Reading an antibody interface with a peptidase domain protein

The starting design is an antibody Fv whose heavy and light chains sit mainly against surface loops of its target, a Peptidase S24/S26A/S26B/S26C domain-containing protein. Every structure here is predicted, and every statement about binding is inferred from those predictions rather than measured.

Target: MGWANHAIEALSEGRAAVVKPHGGSMRPKVESGATVTLEPTTVNEVQVGDIVLCRVKGNVMLHLVKALRGSDDKRSALIGNNVGRINGWTRTIYGRVVEVRNP

Starting design: VH: EVQLVQSGAEVKKPGASVKVSCKASGYTFTDYFMHWVRQAPGQGLEWIGYIIPEVGKTTYRRKFQGRVTMTADTSTSTVYMELSSLRSEDTAVYYCARVLDLDDSYGLAYWGQGTLVTVSS VL: DVQVTQSPSSLSASVGDRVTITCRSSQSISKYFGNNYLSWYLHKPGKAPQLLIYEASKRASGVPDRFSGSGSGTDFTLTISSLQPEDFATYYCQQFDGDTATFGQGTKVEIK

Structure prediction before any mutation:
């Protein structure tokens, strides 16, 4: 079970969720241990620059939308971190960050 | 082993263009930005910009806007940097560089061997 | 563009000396109270630059522990606790803000 399973469940049901992510790849925007509030969203609603809870190649992560391609049921987002790493394309986006409270 | 191998030295006249290549190996080419940095004789290091090879998106230092173009060929794992309207002050060693392997940290850990571009009349 | 200034521009030191180089940026790197994407490099003529320090204070793989970094906000320091013969080089800091990067002008370390 993943570190964000409660959030994935809530977001999938249309509810907001709160997570405390680990790692520094979203620094300086989101520090490890920050309290992050998410609202439900889809790959069709996100914009480049949004911080999203998503799944890329089986891994759950809280990273940036770097690019978008396709439309409707073929829409996907290129996910990357804040430091020059690209994770990959995905269509699996659970939520978008709306508030960050760093420790 | 991460390797960045650059094209050979160039001699150009003022007003010409130069295109330097950087061939990457030892990692998944589309997983990382590629940066370009130069050093003119007697001068410090100067960051030029980067490209996201997967989508061709670029960010350039403002000084180079309009004169630099970076492209990537994912089929050959090669990035190119073209600098146009060359001036004598563009004489420099040009480097491609990639960030370190850590997912959540920044630092240019892998460097090409450098390409000397000489601009002279 | 962010401006990054190093001090001093050059220095002369002897083997075994403690050397301190400072780096100051014109703008803070982040509004999110995070650590800085501030890195330090060693550069010798005829060679590619070598990463020494990333995230202001973390040593890159293979870098001797005589090199240390500190600082936050707009002010950063590289310290060489005991200068060795191979440490004669020009040192650069670089600030990266997630979008653009800026090198300091460099500090040349020469042997006395």
């Amino acid at each position: 079970m993943g570190w964000a399973n409660h959030a994935i469940e809530a977001l999938s049901e249309g509810r907001a969720a709160v997570v405390k992510p680990h790692g520094g790849s979203m620094r300086p925007k989101v520090e490890s241990g920050a309290t992050v509030t998410l609202e439900p969203t889809t790959v069709n609603e996100v914009q480049v620059g949004d911080i999203v809870l998503c799944r890329v190649k089986g891994n759950v992560m809280l990273h940036l939308v770097k690019a978008l391609r396709g439309s409707d049921d073929k829409r996907s987002a290129l996910i990357g971190n804040n430091v020059g790493r690209i994770n990959g394309w995905t269509r699996t986006i659970y939520g978008r960050v709306v508030e960050v409270r760093n420790p | 082993e991460v390797q960045l191998v650059q094209s050979g030295a160039e001699v150009k006249k003022p007003g010409a263009s130069v295109k330097v290549s950087c061939k990457a190996s030892g990692y998944t080419f589309t997983d990382y930005f590629m940066h370009w940095v130069r050093q003119a004789p007697g001068q410090g290091l100067e960051w030029i910009g980067y490209i996201i090879p997967e989508v061709g998106k670029t960010t350039y230092r403002r000084k180079f806007q309009g004169r630099v173009t970076m492209t990537a060929d994912t089929s050959t794992s090669t990035v190119y940097m073209e600098l146009s309207s060359l001036r004598s002050e563009d004489t420099a060693v040009y480097y491609c560089a990639r960030v370190l392997d850590l997912d959540d940290s920044y630092g240019l850990a892998y460097w090409g061997q450098g390409t000397l571009v000489t601009v002279s009349s | 563009d962010v401006q990054v200034t190093q001090s001093p521009s050059s220095l002369s030191a002897s083997v075994g000396d403690r050397v301190t180089i400072t780096c100051r940026s014109s703008q803070s790197i982040s509004k999110y109270f995070g650590n800085n994407y501030l890195s330090w490099y060693l550069h010798k003529p005829g060679k590619a630059p070598q990463l020494l320090i990333y995230e202001a204070s973390k040593r890159a793989s293979g870098v001797p522990d005589r090199f240390s970094g500190s600082g936050s906000g707009t002010d950063f320091t590289l310290t060489i606790s005991s200068l060795q013969p191979e440490d004669f080089a020009t040192y650069y800091c670089q600030q990266f803000d997630g979008d653009t990067a800026t090198f300091g002008q460099g500090t040349k370390v020469e042997i006395k």

Numbering is sequential along each chain. Antibody residues are marked heavy or light, and all others belong to the target.

Heavy Asp31 and heavy Phe33 form backbone-to-backbone hydrogen bonds with target Ile86 and Gly84, respectively, while heavy Glu54 and heavy Val55 cover the strand residues Leu78 and Trp89. The light chain reaches Val83 and the loop around Pro28. Each variant is compared with the reference, the best design so far, which at first is the starting design.

What does heavy D31E/Y32D/Y106I do? Heavy Asp31 bonds to the Ile86 backbone, heavy Tyr32 rests on Arg85, and heavy Tyr106 lies against Val83.

Result: Computed binding goes down sharply, and no reliable pose emerges. Losing two aromatic contacts may be responsible, but the substitutions cannot be separated.

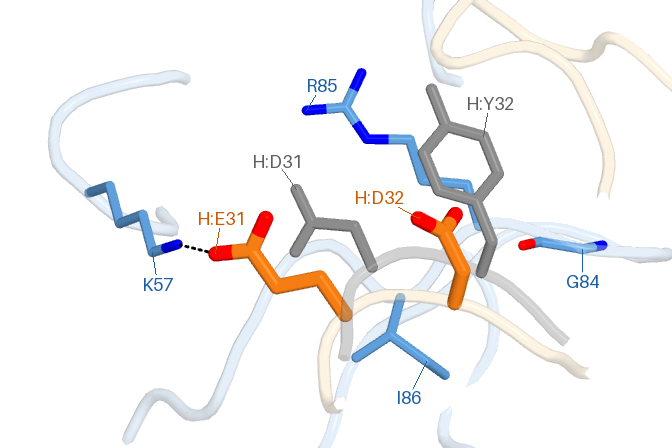
Heavy D31E/Y32D near target Arg85 and Ile86, with old side chains gray, new ones orange and target residues blue. These views use one predicted model apiece and draw its polar contacts as dashes; the description keeps to bonds found in a majority of the models.

How does heavy E54N/S105E with light Y32R fare? Heavy Glu54 contacts Leu78 and hydrogen-bonds to Trp89, heavy Ser105 grazes Val83, and the light Tyr32 backbone bonds to Asn102.

Result: The calculation strongly disfavors this variant and cannot place it with confidence. The shorter asparagine might fail to reach Trp89.

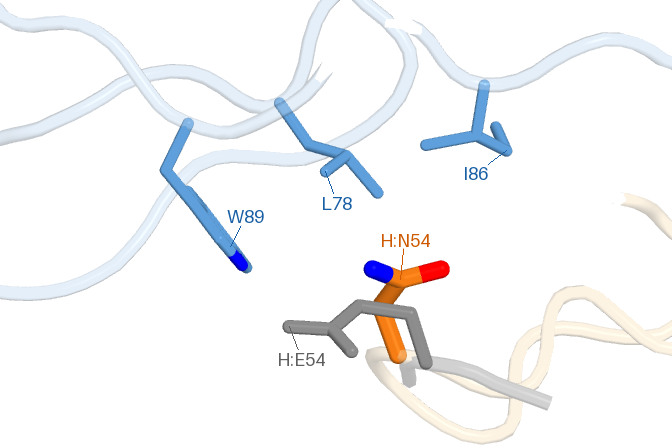
Heavy E54N beside target Leu78, Ile86 and Trp89.

What follows from light F33R/G34I/D97R? Light Phe33 brushes Glu31, light Gly34 bonds to it through the backbone, and light Asp97 has no lasting target contact.

Result: Predicted affinity increases, and this variant becomes the reference. Light Arg33 packs against Glu31, while light Ile34 and light Arg97 make no steady contact. Heavy Phe33 gains Asn82, Val83 and Arg85, and light Tyr37 leaves Val83. A positive side chain plausibly suits the acidic Glu31, although the gain belongs to the substitutions together.

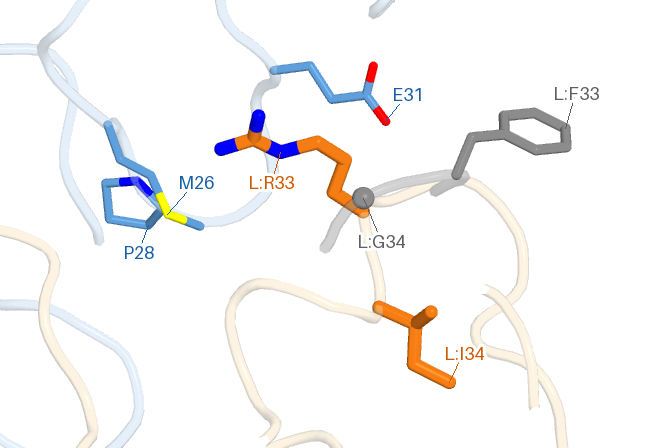
Light F33R/G34I near target Met26, Pro28 and Glu31.

How does heavy Y32D/F33Y/D103W compare? Heavy Tyr32 contacts Arg85, heavy Phe33 spans Asn82 through Ile86, and heavy Asp103 makes a salt bridge with Arg85 and a backbone bond to Asn81.

Result: It underperforms badly in silico, with no dependable pose. All the replaced residues touch Arg85, so disruption there is a reasonable guess.

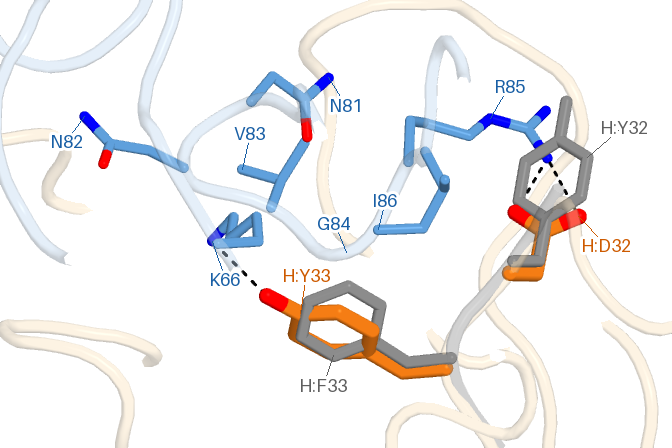
Heavy Y32D/F33Y along the target loop from Asn81 to Ile86.

What happens with heavy I52M/D104E and light G98N? Heavy Ile52 meets Ile86, heavy Asp104 bonds to the Met26 backbone, and light Gly98 skims Asn82 and Val83.

Result: Predicted affinity decreases greatly, and the placement is uncertain. Each replacement is longer, which could crowd the interface.

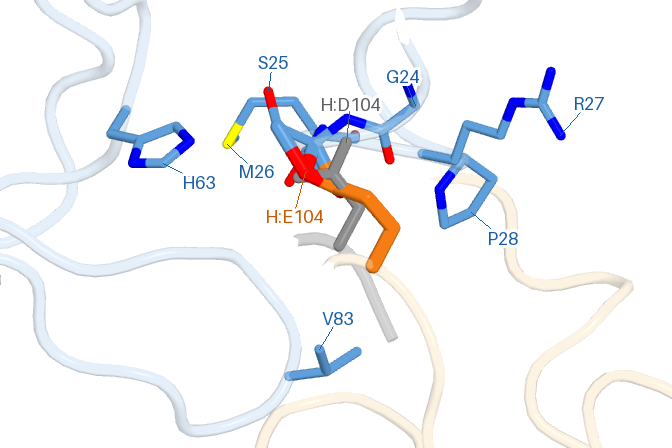
Heavy D104E near target Gly24, Ser25 and Met26.

Where does heavy Y106H with light Y32F/D99L lead? Heavy Tyr106 lies on Asn81 and Val83. Light Tyr32 grazes Lys29, Glu31 and Val100, and light Asp99 grazes Asn82 and Val83.

Result: Computed binding goes far down. Heavy His106 keeps only Val83, light Phe32 settles on Val97, Glu99 and Val100, and light Leu99 stays peripheral. These contacts do not readily explain so large a loss.

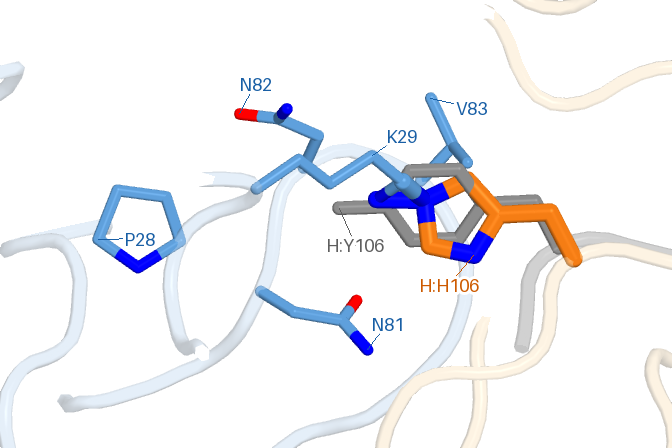
Heavy Y106H beside target Asn81, Asn82 and Val83.

What about heavy D104A with light R33S/Y37W? Heavy Asp104 bonds to the Met26 backbone, light Arg33 contacts Glu31, and light Tyr37 just reaches Met26.

Result: This set is heavily disfavored by the calculation. Heavy Ala104 touches Gly24, light Trp37 meets Arg27, and light Ser33 finds no steady partner. The new packing probably cannot replace the lost polar contacts.

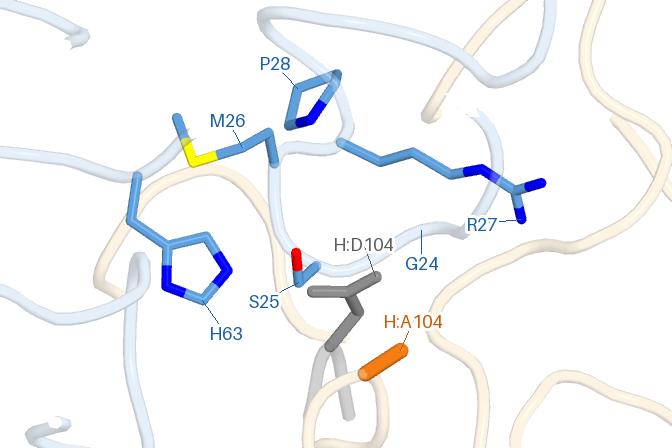
Heavy D104A near target Gly24, Met26 and Arg27.

How does the design respond to heavy E54G with light R33Y/D99Y? Heavy Glu54 engages Leu78 and Trp89, light Arg33 sits on Glu31, and light Asp99 brushes Asn82 and Val83.

Result: Predicted affinity decreases. Heavy Gly54 loses contact, light Tyr33 lies on Pro28, light Tyr99 makes only glancing contacts, and heavy Tyr50 gains Val83. Uncovering Trp89 and leaving Glu31 may outweigh those additions.

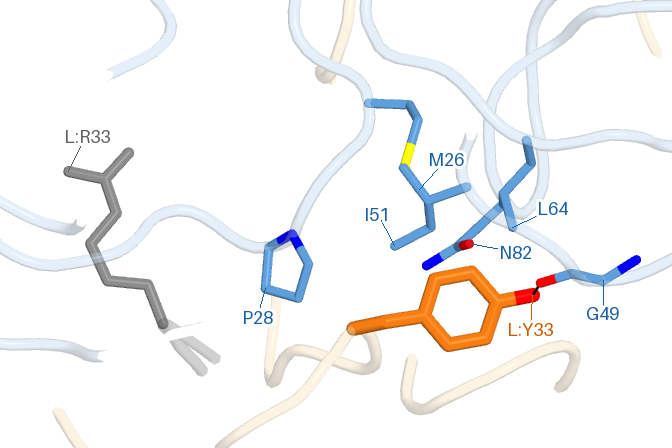
Light R33Y near target Met26, Pro28 and Ile51, with the old binder laid onto the new pose.

What is the effect of light Y32R/E55V/F96Y? Light Tyr32 skims Lys29, Glu31 and Val100, light Glu55 has no steady partner, and light Phe96 rests on Val83.

Result: The variant underperforms in silico. Light Arg32 only grazes Asn102, light Val55 stays unengaged, and light Tyr96 just reaches Asn82 and Val83. Heavy Phe33 also loses Arg85, suggesting a looser fit along that loop.

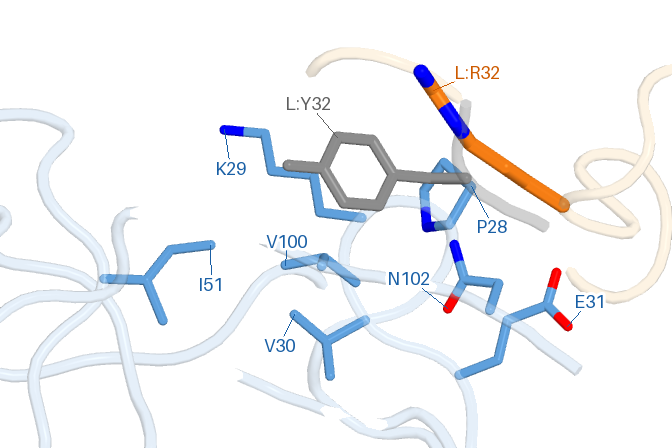
Light Y32R near target Lys29, Glu31, Val100 and Asn102.

How does heavy Y106K with light K31L/D99I turn out? Heavy Tyr106 covers Asn81 and Val83, light Lys31 has no stable contact, and light Asp99 skims Asn82 and Val83.

Result: Computed binding goes down steeply, without a trustworthy pose. A positive charge at heavy position 106 may be unwelcome, though it is not tested alone.

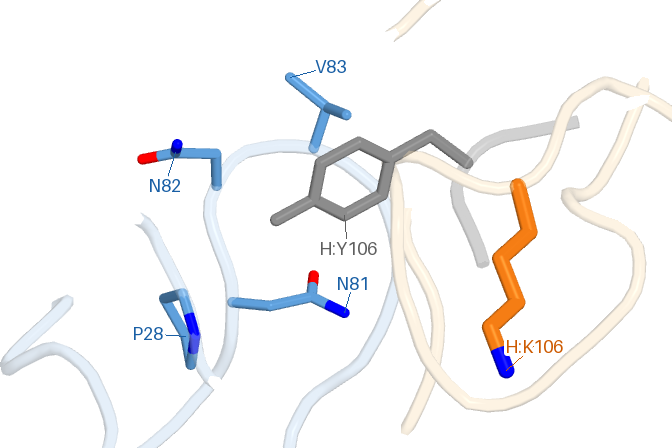
Heavy Y106K near target Asn81 and Val83, with the variant laid onto the earlier design's pose.

What comes of heavy L100G/Y106D with light F96Y? Heavy Leu100 has no steady target contact, heavy Tyr106 covers Asn81 and Val83, and light Phe96 also meets Val83.

Result: This variant outperforms the reference in silico and replaces it. Heavy Gly100 stays unengaged, heavy Asp106 only brushes Val83, and light Tyr96 packs against it. The heavy Asp103 backbone now bonds to Arg27, light Tyr32 gains Ile51, and light Glu55 gains Lys29. Smaller side chains may let the third heavy-chain loop and its neighbors resettle. Light F96Y also appears in an earlier disfavored variant, so it does not guarantee a gain.

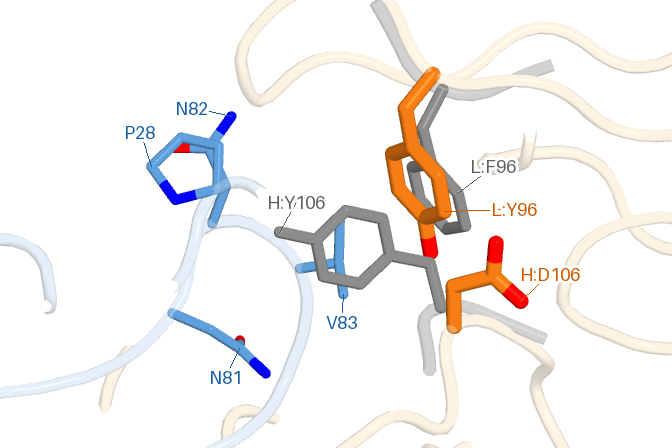
Heavy Y106D and light F96Y around target Asn81, Asn82 and Val83.

What does heavy F33Y/D103Y with light R33T bring? Heavy Phe33 lies along Asn82, Val83, Gly84 and Ile86, the heavy Asp103 backbone bonds to Arg27, and light Arg33 contacts Glu31.

Result: Predicted affinity decreases sharply. Heavy Tyr33 keeps the loop and adds hydrogen bonds to Lys66 and the Asn81 backbone. However, heavy Tyr103 disengages, light Thr33 meets Asn102 instead of Glu31, and light Glu55 no longer packs against Lys29. Extra bonds on one loop apparently fail to offset losses on the other.

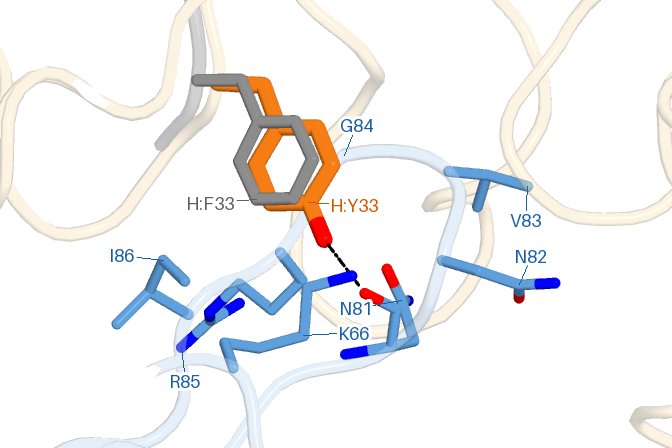
Heavy F33Y beside target Lys66 and Asn81 through Ile86.

How does heavy I52N/E54N with light Y32R perform? Heavy Ile52 contacts Lys66 and Ile86, heavy Glu54 engages Leu78 and Trp89, and light Tyr32 lies on Pro28, Ile51 and Val100.

Result: It is strongly disfavored by the calculation, and its pose is unresolved. The replacements probably cover these largely nonpolar patches poorly.

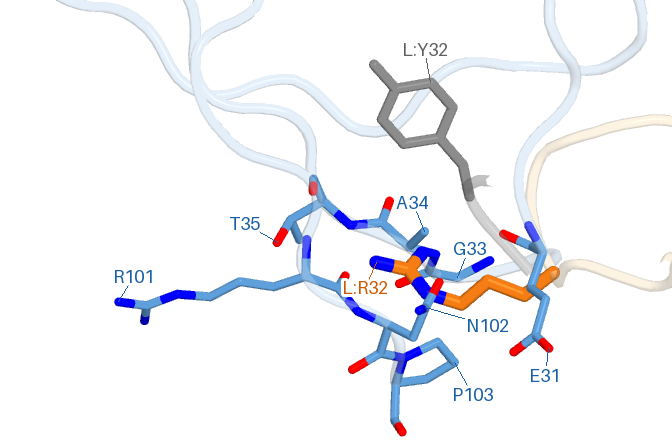
Light Y32R near target Glu31, Arg101 and Asn102, with the variant laid onto the earlier design's pose.

What changes with heavy F33K/V55T and light Y37S? Heavy Phe33 lines the Gly84 loop, heavy Val55 covers Ala67, Leu78 and Trp89, and light Tyr37 touches Val83.

Result: In silico, the variant underperforms by a wide margin and has no reliable placement. Trading nonpolar surface for polar groups is a likely cause.

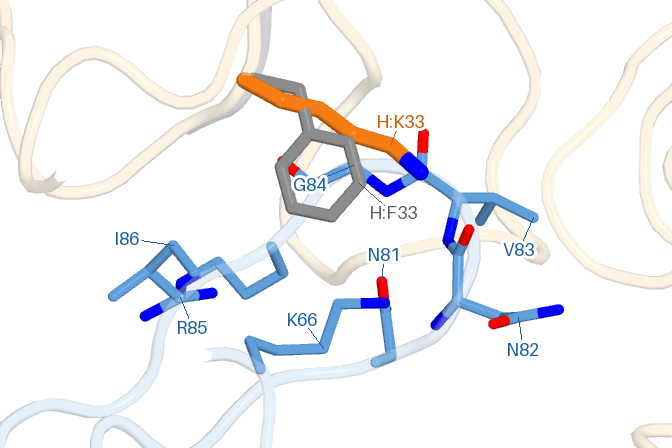
Heavy F33K near target Val83, Gly84 and Ile86, with the variant laid onto the earlier design's pose.

Where does heavy Y32L with light Y32M/Y96R stand? Heavy Tyr32 rests on Arg85, light Tyr32 on Pro28, Ile51 and Val100, and light Tyr96 on Val83.

Result: Computed binding goes down greatly, leaving no credible pose. Each substitution removes an aromatic ring, whose flat surface may be hard to replace.

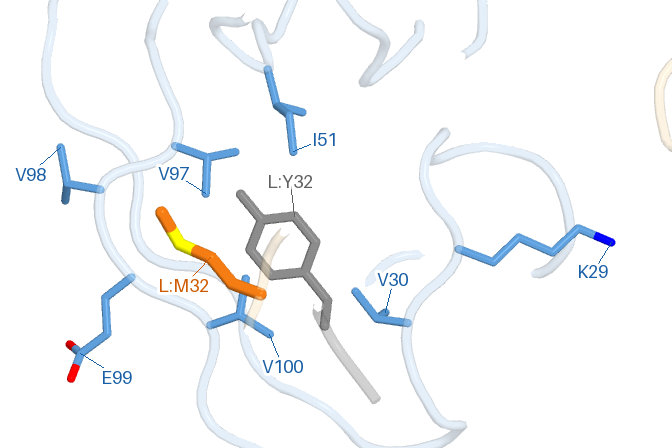
Light Y32M near target Ile51 and Val100, with the variant laid onto the earlier design's pose.

What happens under heavy D31W/V99Y with light Y37V? Heavy Asp31 bonds to the Ile86 backbone, heavy Val99 contacts Gly84, and light Tyr37 contacts Val83.

Result: There is a large decrease in predicted affinity. Heavy Trp31 preserves the backbone bond and heavy Tyr99 covers Val83 and Gly84, but light Val37 loses contact. Heavy Asp103 gives up its bond to Arg27, and light Glu55 its packing against Lys29. Redistributing bulk near Val83 may shift the antibody away from those residues.

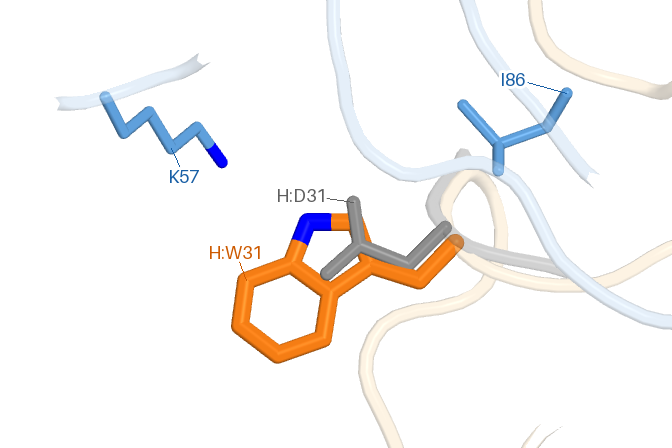
Heavy D31W beside target Lys57 and Ile86.

How does heavy E54Y with light R33H/Y96F fare? Heavy Glu54 contacts Leu78 and hydrogen-bonds to Trp89, light Arg33 meets Glu31, and light Tyr96 meets Val83.

Result: The calculation disfavors it heavily. Heavy Tyr54 covers Leu78, Ile86 and Trp89 without the hydrogen bond, light His33 only grazes Val100 and Asn102, and light Phe96 keeps Val83. The lost polar partnerships may matter more than the added packing.

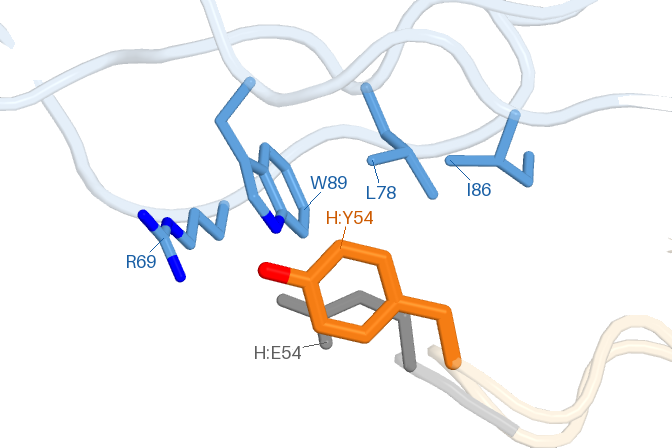
Heavy E54Y near target Leu78, Ile86 and Trp89.

What does heavy D31V/F33K/V55Y do? Heavy Asp31 and heavy Phe33 pair with the backbone of Ile86 and Gly84, and heavy Val55 sits on Ala67, Leu78 and Trp89.

Result: It underperforms severely in silico, with no dependable pose. Both variants carrying heavy F33K behave this way, which suggests, without isolating it, that lysine suits this site poorly.

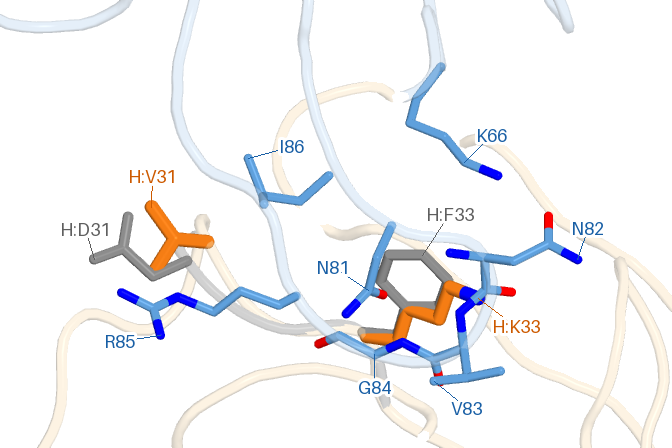
Heavy D31V/F33K near target Gly84, Arg85 and Ile86, with the variant laid onto the earlier design's pose.

The best design carries heavy L100G/Y106D and light F33R/G34I/F96Y/D97R. Its predicted affinity is far above that of the start, and its interface is modelled with moderate confidence.

Final design: VH: EVQLVQSGAEVKKPGASVKVSCKASGYTFTDYFMHWVRQAPGQGLEWIGYIIPEVGKTTYRRKFQGRVTMTADTSTSTVYMELSSLRSEDTAVYYCARVGDLDDSDGLAYWGQGTLVTVSS VL: DVQVTQSPSSLSASVGDRVTITCRSSQSISKYRINNYLSWYLHKPGKAPQLLIYEASKRASGVPDRFSGSGSGTDFTLTISSLQPEDFATYYCQQYRGDTATFGQGTKVEIK

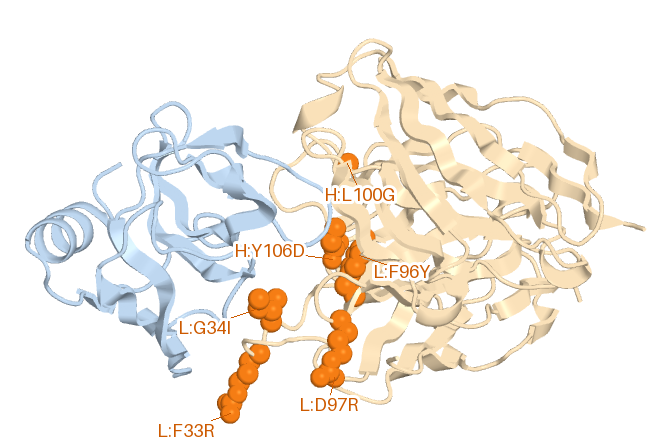
The final complex, with the target pale blue, the binder pale orange and side chains that differ from the start as orange spheres.

The predictions favor a binder that follows the target loop from Asn82 to Ile86. That means backbone hydrogen bonds from heavy positions 31 and 33, phenylalanine at heavy 33, heavy Tyr32 against Arg85, and aromatic rings at light 37 and light 96 around Val83. Alongside, they favor compact nonpolar residues at heavy 52 and heavy 55, with heavy Glu54 supplying both packing and a hydrogen bond to Trp89.

On the loop from Arg27 to Glu31, the favored arrangement matches charges: light Arg33 meets Glu31, while heavy Asp104 and light Glu55 form salt bridges with Lys29. Light Tyr32 and light Ile34 add packing around Pro28. Glycine at heavy 100 and aspartate at heavy 106 are favored in combination with light Tyr96.

The calculation generally disfavors sets that put polar groups in place of nonpolar contacts, give up the Trp89 hydrogen bond, or gain contacts on one loop at the expense of the other. Because the substitutions always come in groups, each preference for a single position remains an inference.